The target was the DUF6415 family natural product biosynthesis protein from Streptomyces.

Target sequence: MSTTARGIPDAEAGALPIDLAVMREAAARMPAEGGGAPLSDEDLETLRLQLREHLALLVPAVEAAADGLPEGGEARRSARAFVFAARAHLRLGRGDTRLVRLSVVRKLADSVRTLCGHLERMAAS

Starting minibinder sequence: MRRYLVPRNPSSNTVEAIDLDRNRLALEYDPETGEVLYEDGISAEVVRAAARRIDPEKGYVVIEA

A model of the two together, with the target as the first chain:
Amino acid sequence: MSTTARGIPDAEAGALPIDLAVMREAAARMPAEGGGAPLSDEDLETLRLQLREHLALLVPAVEAAADGLPEGGEARRSARAFVFAARAHLRLGRGDTRLVRLSVVRKLADSVRTLCGHLERMAAS
Amino acid sequence: MRRYLVPRNPSSNTVEAIDLDRNRLALEYDPETGEVLYEDGISAEVVRAAARRIDPEKGYVVIEA
């Protein structure tokens, strides 16, 4: 008779393994406003690939969570805008010059930090 | 002519344009200082004008230049 389940879902079967602390630590190697230790071109490429792997998990997770938000609401619109930006950044190759390589990695790191924040906020509803 | 994606990116302090045909960063500039950090194939002036036309519901604009 009573089928109402209250509170937090008991199982997230099929949920992707998202570890926000790990993903944020990777992004912290490329701070948003500069700073941070200089990275070799080899380390930049390693970090670029790592951040791309994190975004591959974050993008569908944030998109799925956003689909559960009110249609026409600012929160859903915001989450979808950041997902779109992350997908745009995933199109970028490594870059032909060090200046561009740094910029590409910074954009990926920004996207990882942002999407981690969206997931955390949506989970804390 | 090349196609450029100019996304709204609220997480960044810079304005960017992405070359959709080559999948490369084409422009990045700081809108507060006007400093052009990178420019290859499209000018900051063109991208700035395009960024002003971004529909808030869409969150991006595609331009040809």

All structures and binding effects described here were computed, not measured, and would need to be confirmed by experiment.

The first step combined the swaps L20A and Y60I, both in binder loops. L20 had rested against the target's R91 and hydrogen-bonded to it through the backbone, while Y60 lay against the target's F84. The variant ranked far lower than the starting design, which remained the parent. It could not be placed on the target with confidence. Trimming both side chains may have removed useful packing, but their effects could not be separated.

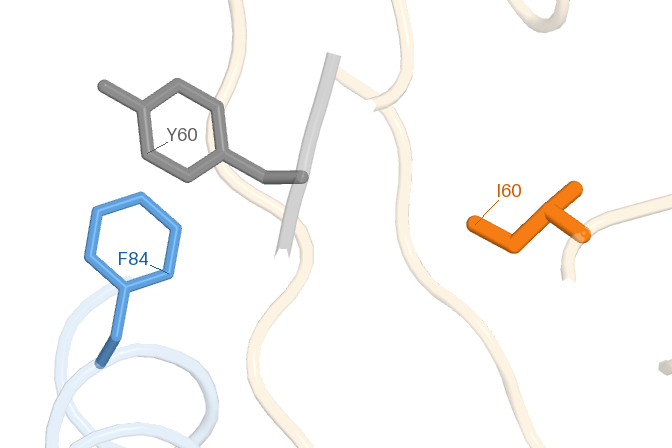
Y60I beside target F84, with the variant laid onto the parent's pose; in the close-ups, the old side chain is gray, the new one orange and target residues blue. The close-ups each come from a single predicted structure, whose polar contacts are dashed; the text follows the consensus of the predictions, so the two can differ.

The next step paired T14R in the binder's second strand with L27A in its third. T14 had only grazed the target's K107, and L27 had no consistent contact with the target. Together the swaps were predicted to be helpful, and the variant became the parent. Neither new residue touched the target steadily in this model. Elsewhere, binder P10 gained contact with target A81, and binder S11 lost its packing against target T114. These shifts did not clearly explain the gain, and neither swap could be credited alone.

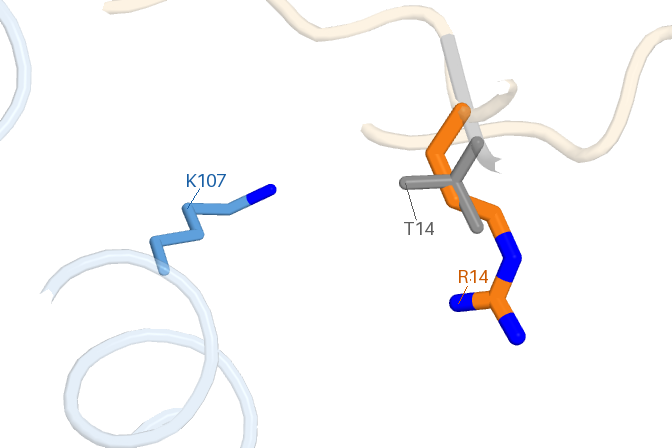
The T14R swap, shown with target K107.

N23Y replaced a third-strand asparagine that lay against the target's R91, hydrogen-bonded to it, and paired backbone to backbone with the target's G93. This design was predicted to bind far worse and was dropped. Tyrosine preserved the interactions with R91 but lost the bond to G93, and binder P10 and S11 lost contacts with target A81, D110 and T114. The bulky ring probably kept the backbones apart and shifted the binder.

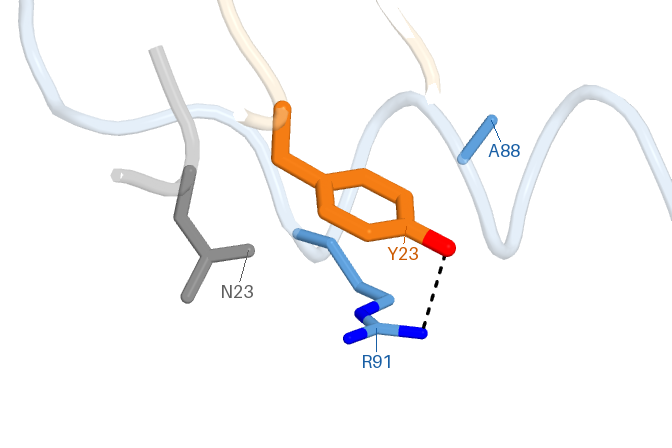
N23Y, with target residues A88 and R91.

In a binder loop, S11V exchanged a serine that touched the target's F82 and D110 and hydrogen-bonded to its T114. The variant ranked higher and was carried forward. Valine kept the contacts with F82 and D110 without the hydrogen bond. Binder P10 traded target A81 for A85, and binder L25 reached target L92. A nonpolar residue may have suited the neighborhood of F82 better than a hydroxyl group, which is costly to withdraw from water.

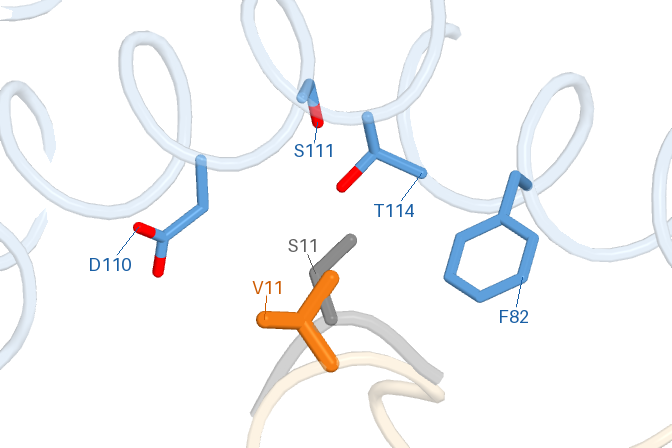
S11V among target residues F82, D110, S111 and T114.

E16Q removed the charge from a second-strand glutamate while preserving its shape. E16 had hydrogen-bonded to the target's H89 and lain along its K107, forming a salt bridge. The swap was predicted to be strongly deleterious and was not kept. No reliable arrangement of the complex emerged. Since glutamine can form hydrogen bonds but not salt bridges, the negative charge was probably what anchored this site.

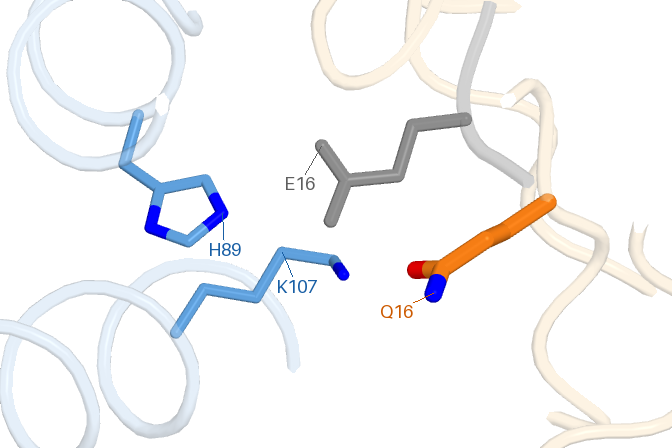
E16Q, shown with target H89 and K107.

On the binder's fourth strand, Y38T shortened a tyrosine that, in this parent, touched the target's L99 and hydrogen-bonded to its S103. The change was predicted to be neutral, and the parent was retained. Threonine made no lasting contact, but the adjacent binder E39 now met target D96 and hydrogen-bonded to its backbone, bringing like charges close together. Either the tyrosine contributed little or the new contacts offset its loss.

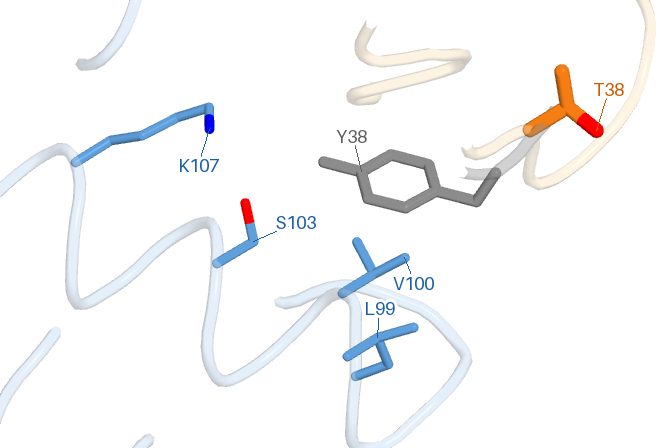
Y38T, with target L99, V100, S103 and K107.

V11A then trimmed the loop valine that sat against the target's F82 and D110. It ranked about level with the parent, so valine stayed. Alanine only brushed those residues and target T114, while binder L25 and Y38 lost packing against target L92, V100 and L99. The earlier benefit at position 11 may therefore have owed more to removing serine's hydroxyl than to adding valine's bulk.

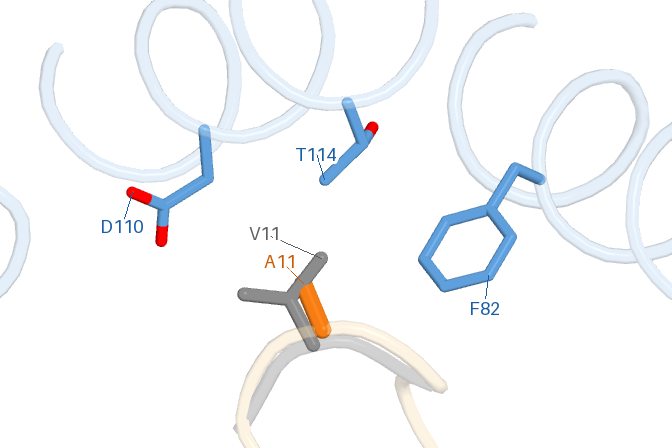
V11A beside target F82, D110 and T114.

In the same loop, P10F replaced a proline nestled against the target's F82 and A85. Predicted binding was far worse, and the variant was set aside. Phenylalanine contacted target A81 and F82 but not A85. Binder R14 lost a salt bridge to target E33 that was present in the parent and approached the like-charged target R106, while binder L25 and Y38 also lost packing. Proline's compact, rigid ring may have held the loop in a shape that seated the rest of the binder.

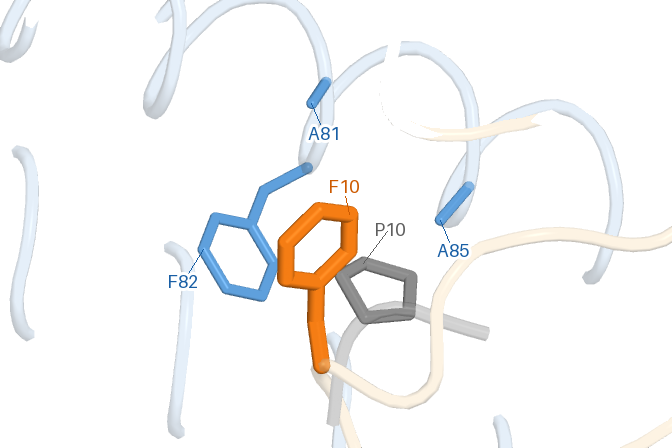
P10F, with target residues A81, F82 and A85.

L5F enlarged a first-strand leucine that touched the target's F84. The result ranked lower, and leucine was kept. Although the ring reached both F84 and A88 on the target, binder I18 lost its own contact with A88, and binder L20 lost its packing and backbone hydrogen bond with target R91. The larger residue appeared to gain its place by displacing its neighbors.

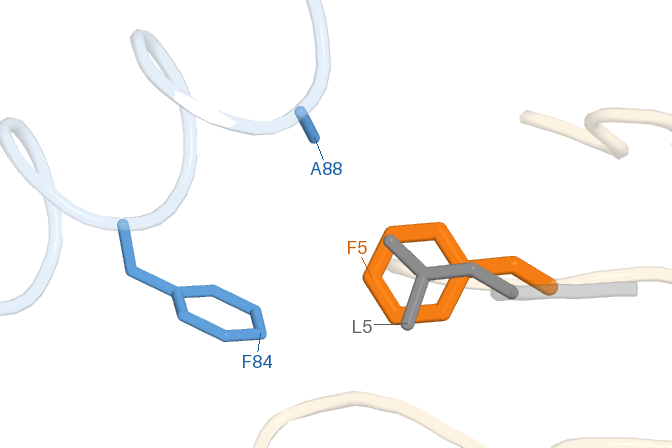
L5F beside target F84 and A88.

N23D placed a negative charge at the binder position that engaged the target's R91 and the backbone of its G93. This swap was predicted to be harmless but brought no clear gain, leaving the parent unchanged. Aspartate lay against R91, formed a salt bridge with it and preserved the backbone bond to G93. Taken with the tyrosine result, this suggested that compact size and backbone pairing mattered more here than charge.

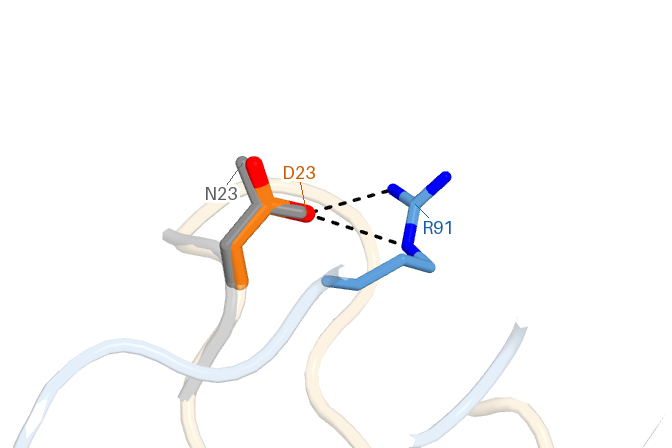
N23D, shown with target R91.

With E16K, the charge was reversed on the binder glutamate that engaged the target's H89 and K107. The variant ranked far worse and was discarded. Lysine found no stable partner, and the binder adopted a different pose. Repulsion from K107 may have contributed, although the glutamine result suggested that losing the negative charge was damaging enough.

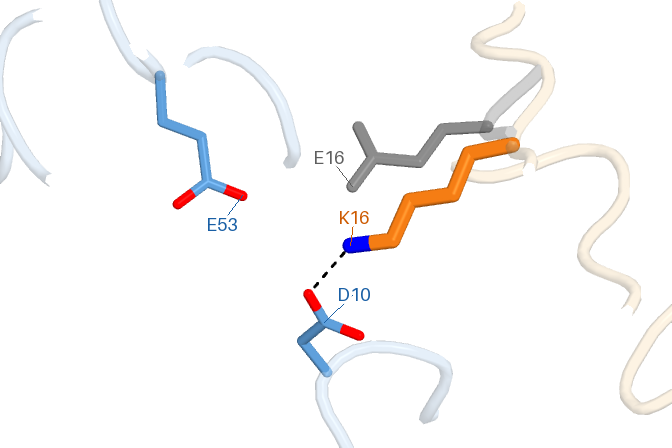
E16K, with the parent binder laid onto the variant's pose and target D10 and E53 drawn.

P7F introduced an aromatic ring into the binder's first strand, where proline had scarcely reached the target's F84. The swap was predicted to be beneficial, and this design became the parent. Phenylalanine settled against target F84, A85 and A88, and binder P10 regained target A81, although binder L25 and Y38 lost packing against target L92, V100 and L99. The ring probably covered a nonpolar stretch of helix where the small alanines left room for a large side chain.

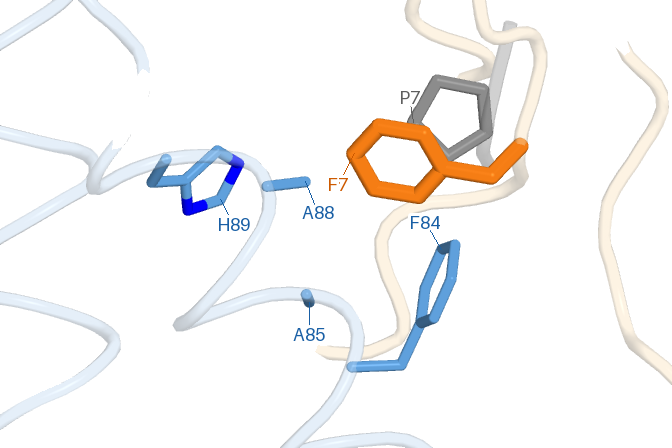
P7F among target residues F84, A85, A88 and H89.

L20K altered the binder loop leucine that leaned on the target's R91 and hydrogen-bonded to it through the backbone. The ranking hardly moved, and the swap was not adopted. Lysine maintained both interactions despite its positive charge. Its long aliphatic stem could plausibly stand in for leucine, and a backbone hydrogen bond requires no particular side chain.

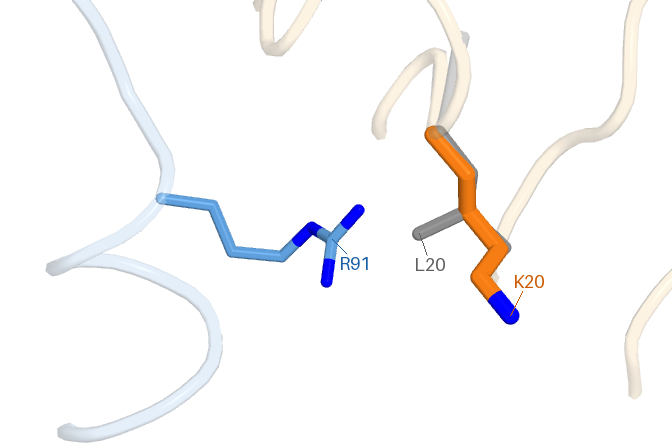
L20K beside target R91.

F7E put an acidic residue in place of the binder ring that covered the target's F84, A85 and A88. The variant was predicted to bind worse and was not pursued. Glutamate made only glancing contact with those residues and target H89, and binder P10 lost target A81. A carboxylate was presumably a poor match for this largely nonpolar surface.

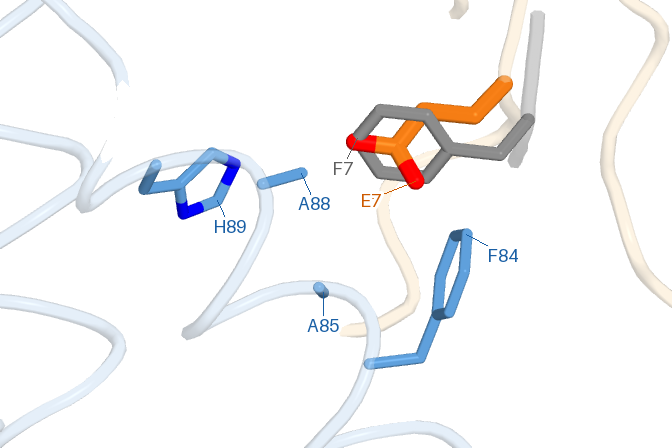
F7E, with target F84, A85, A88 and H89.

Another step combined F7R with R52E. F7 had lain across the target's F84, A85 and A88, whereas R52, in the binder's helix, had no persistent target contact. The pair was predicted to be very harmful, so the parent stood. Arginine at position 7 retained only A85, E52 made no steady contact, and binder P10 lost target A81 and A85. Loss of the aromatic packing was a likely cause, but an effect of the charge reversal in the helix could not be excluded.

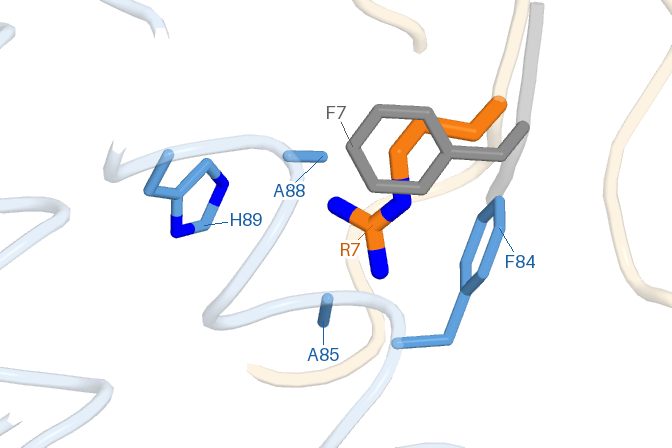
F7R, shown with target F84, A85, A88 and H89.

In the binder's second strand, I18L moved the branch point of a side chain that contacted the target's A88 and L92. The predicted effect was neutral, and isoleucine remained. Leucine touched the same residues, suggesting that nonpolar character at this size mattered more than exact shape.

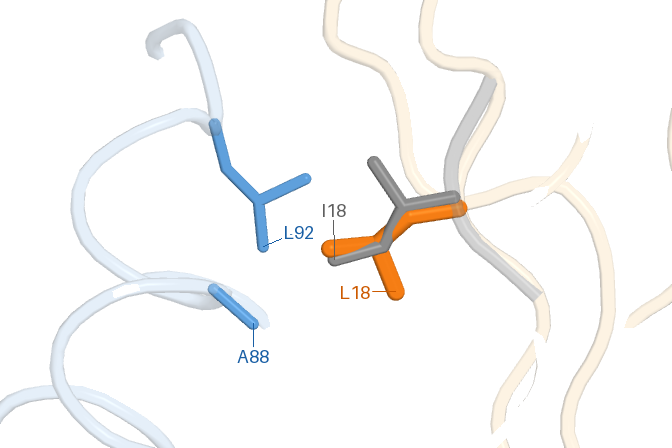
I18L beside target A88 and L92.

V11A was then revisited together with R24N in the binder's third strand. V11 had rested on the target's F82 and D110, and R24 had formed a salt bridge with its D96. The variant ranked about the same as the parent, which was kept. Alanine merely skimmed target F82 and T114, while asparagine gave up the salt bridge and only grazed target L92. That bridge apparently contributed little, perhaps because water competed well for both charges.

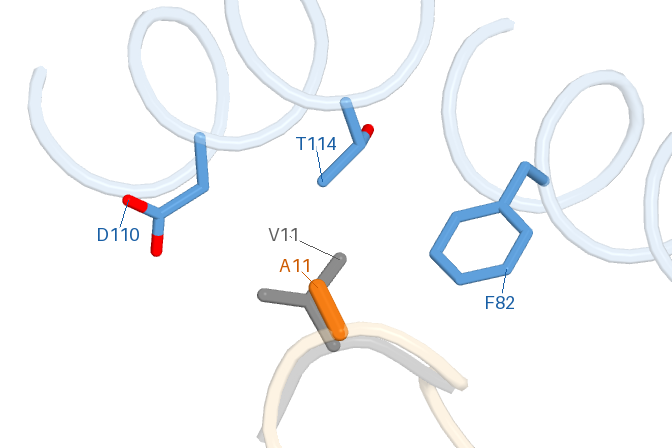
V11A, with target residues F82, D110 and T114.

The best design overall was the one produced by the P7F step. It carried P7F, S11V, T14R and L27A, ranked far higher than the starting design, and had a confidently predicted interface.

Final sequence: MRRYLVFRNPVSNRVEAIDLDRNRLAAEYDPETGEVLYEDGISAEVVRAAARRIDPEKGYVVIEA

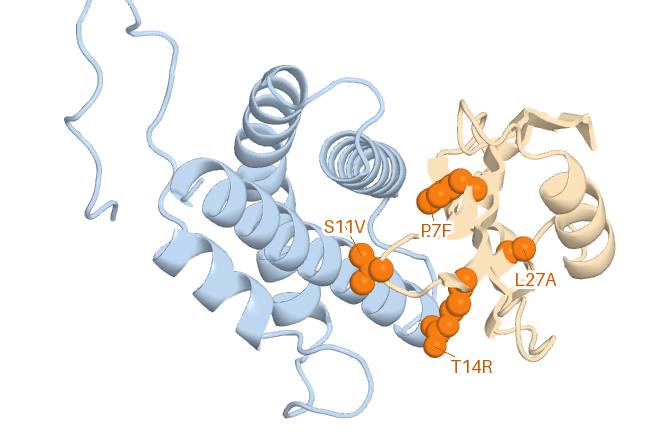
The whole final complex, with the target in pale blue, the binder in pale orange and the side chains that differ from the start as orange spheres.

Overall, the predictions favored a binder that covered the target's nonpolar helical surface from A81 to A88 while holding a negative charge beside its H89 and K107. Glutamate at binder position 16 supplied that charge, and neither glutamine nor lysine could replace it. The nonpolar surface was best served by phenylalanine at binder position 7, leucine at 5, proline at 10 and a small nonpolar residue at 11, with isoleucine or leucine at 18. Near the target's R91 and G93, the predictions favored a compact asparagine or aspartate at binder position 23 that preserved the backbone pairing. R14, which formed a salt bridge with target E33 in the final model, and A27 were supported only as a pair.

Binder positions 20, 24 and 38 tolerated lysine, asparagine and threonine, respectively, although L20A combined with Y60I was strongly disfavored. The other changes to avoid, according to the predictions, were removing the negative charge at 16, placing a charged residue at 7, and introducing aromatic bulk at 5, 10 or 23, where the larger side chain came at the expense of existing contacts.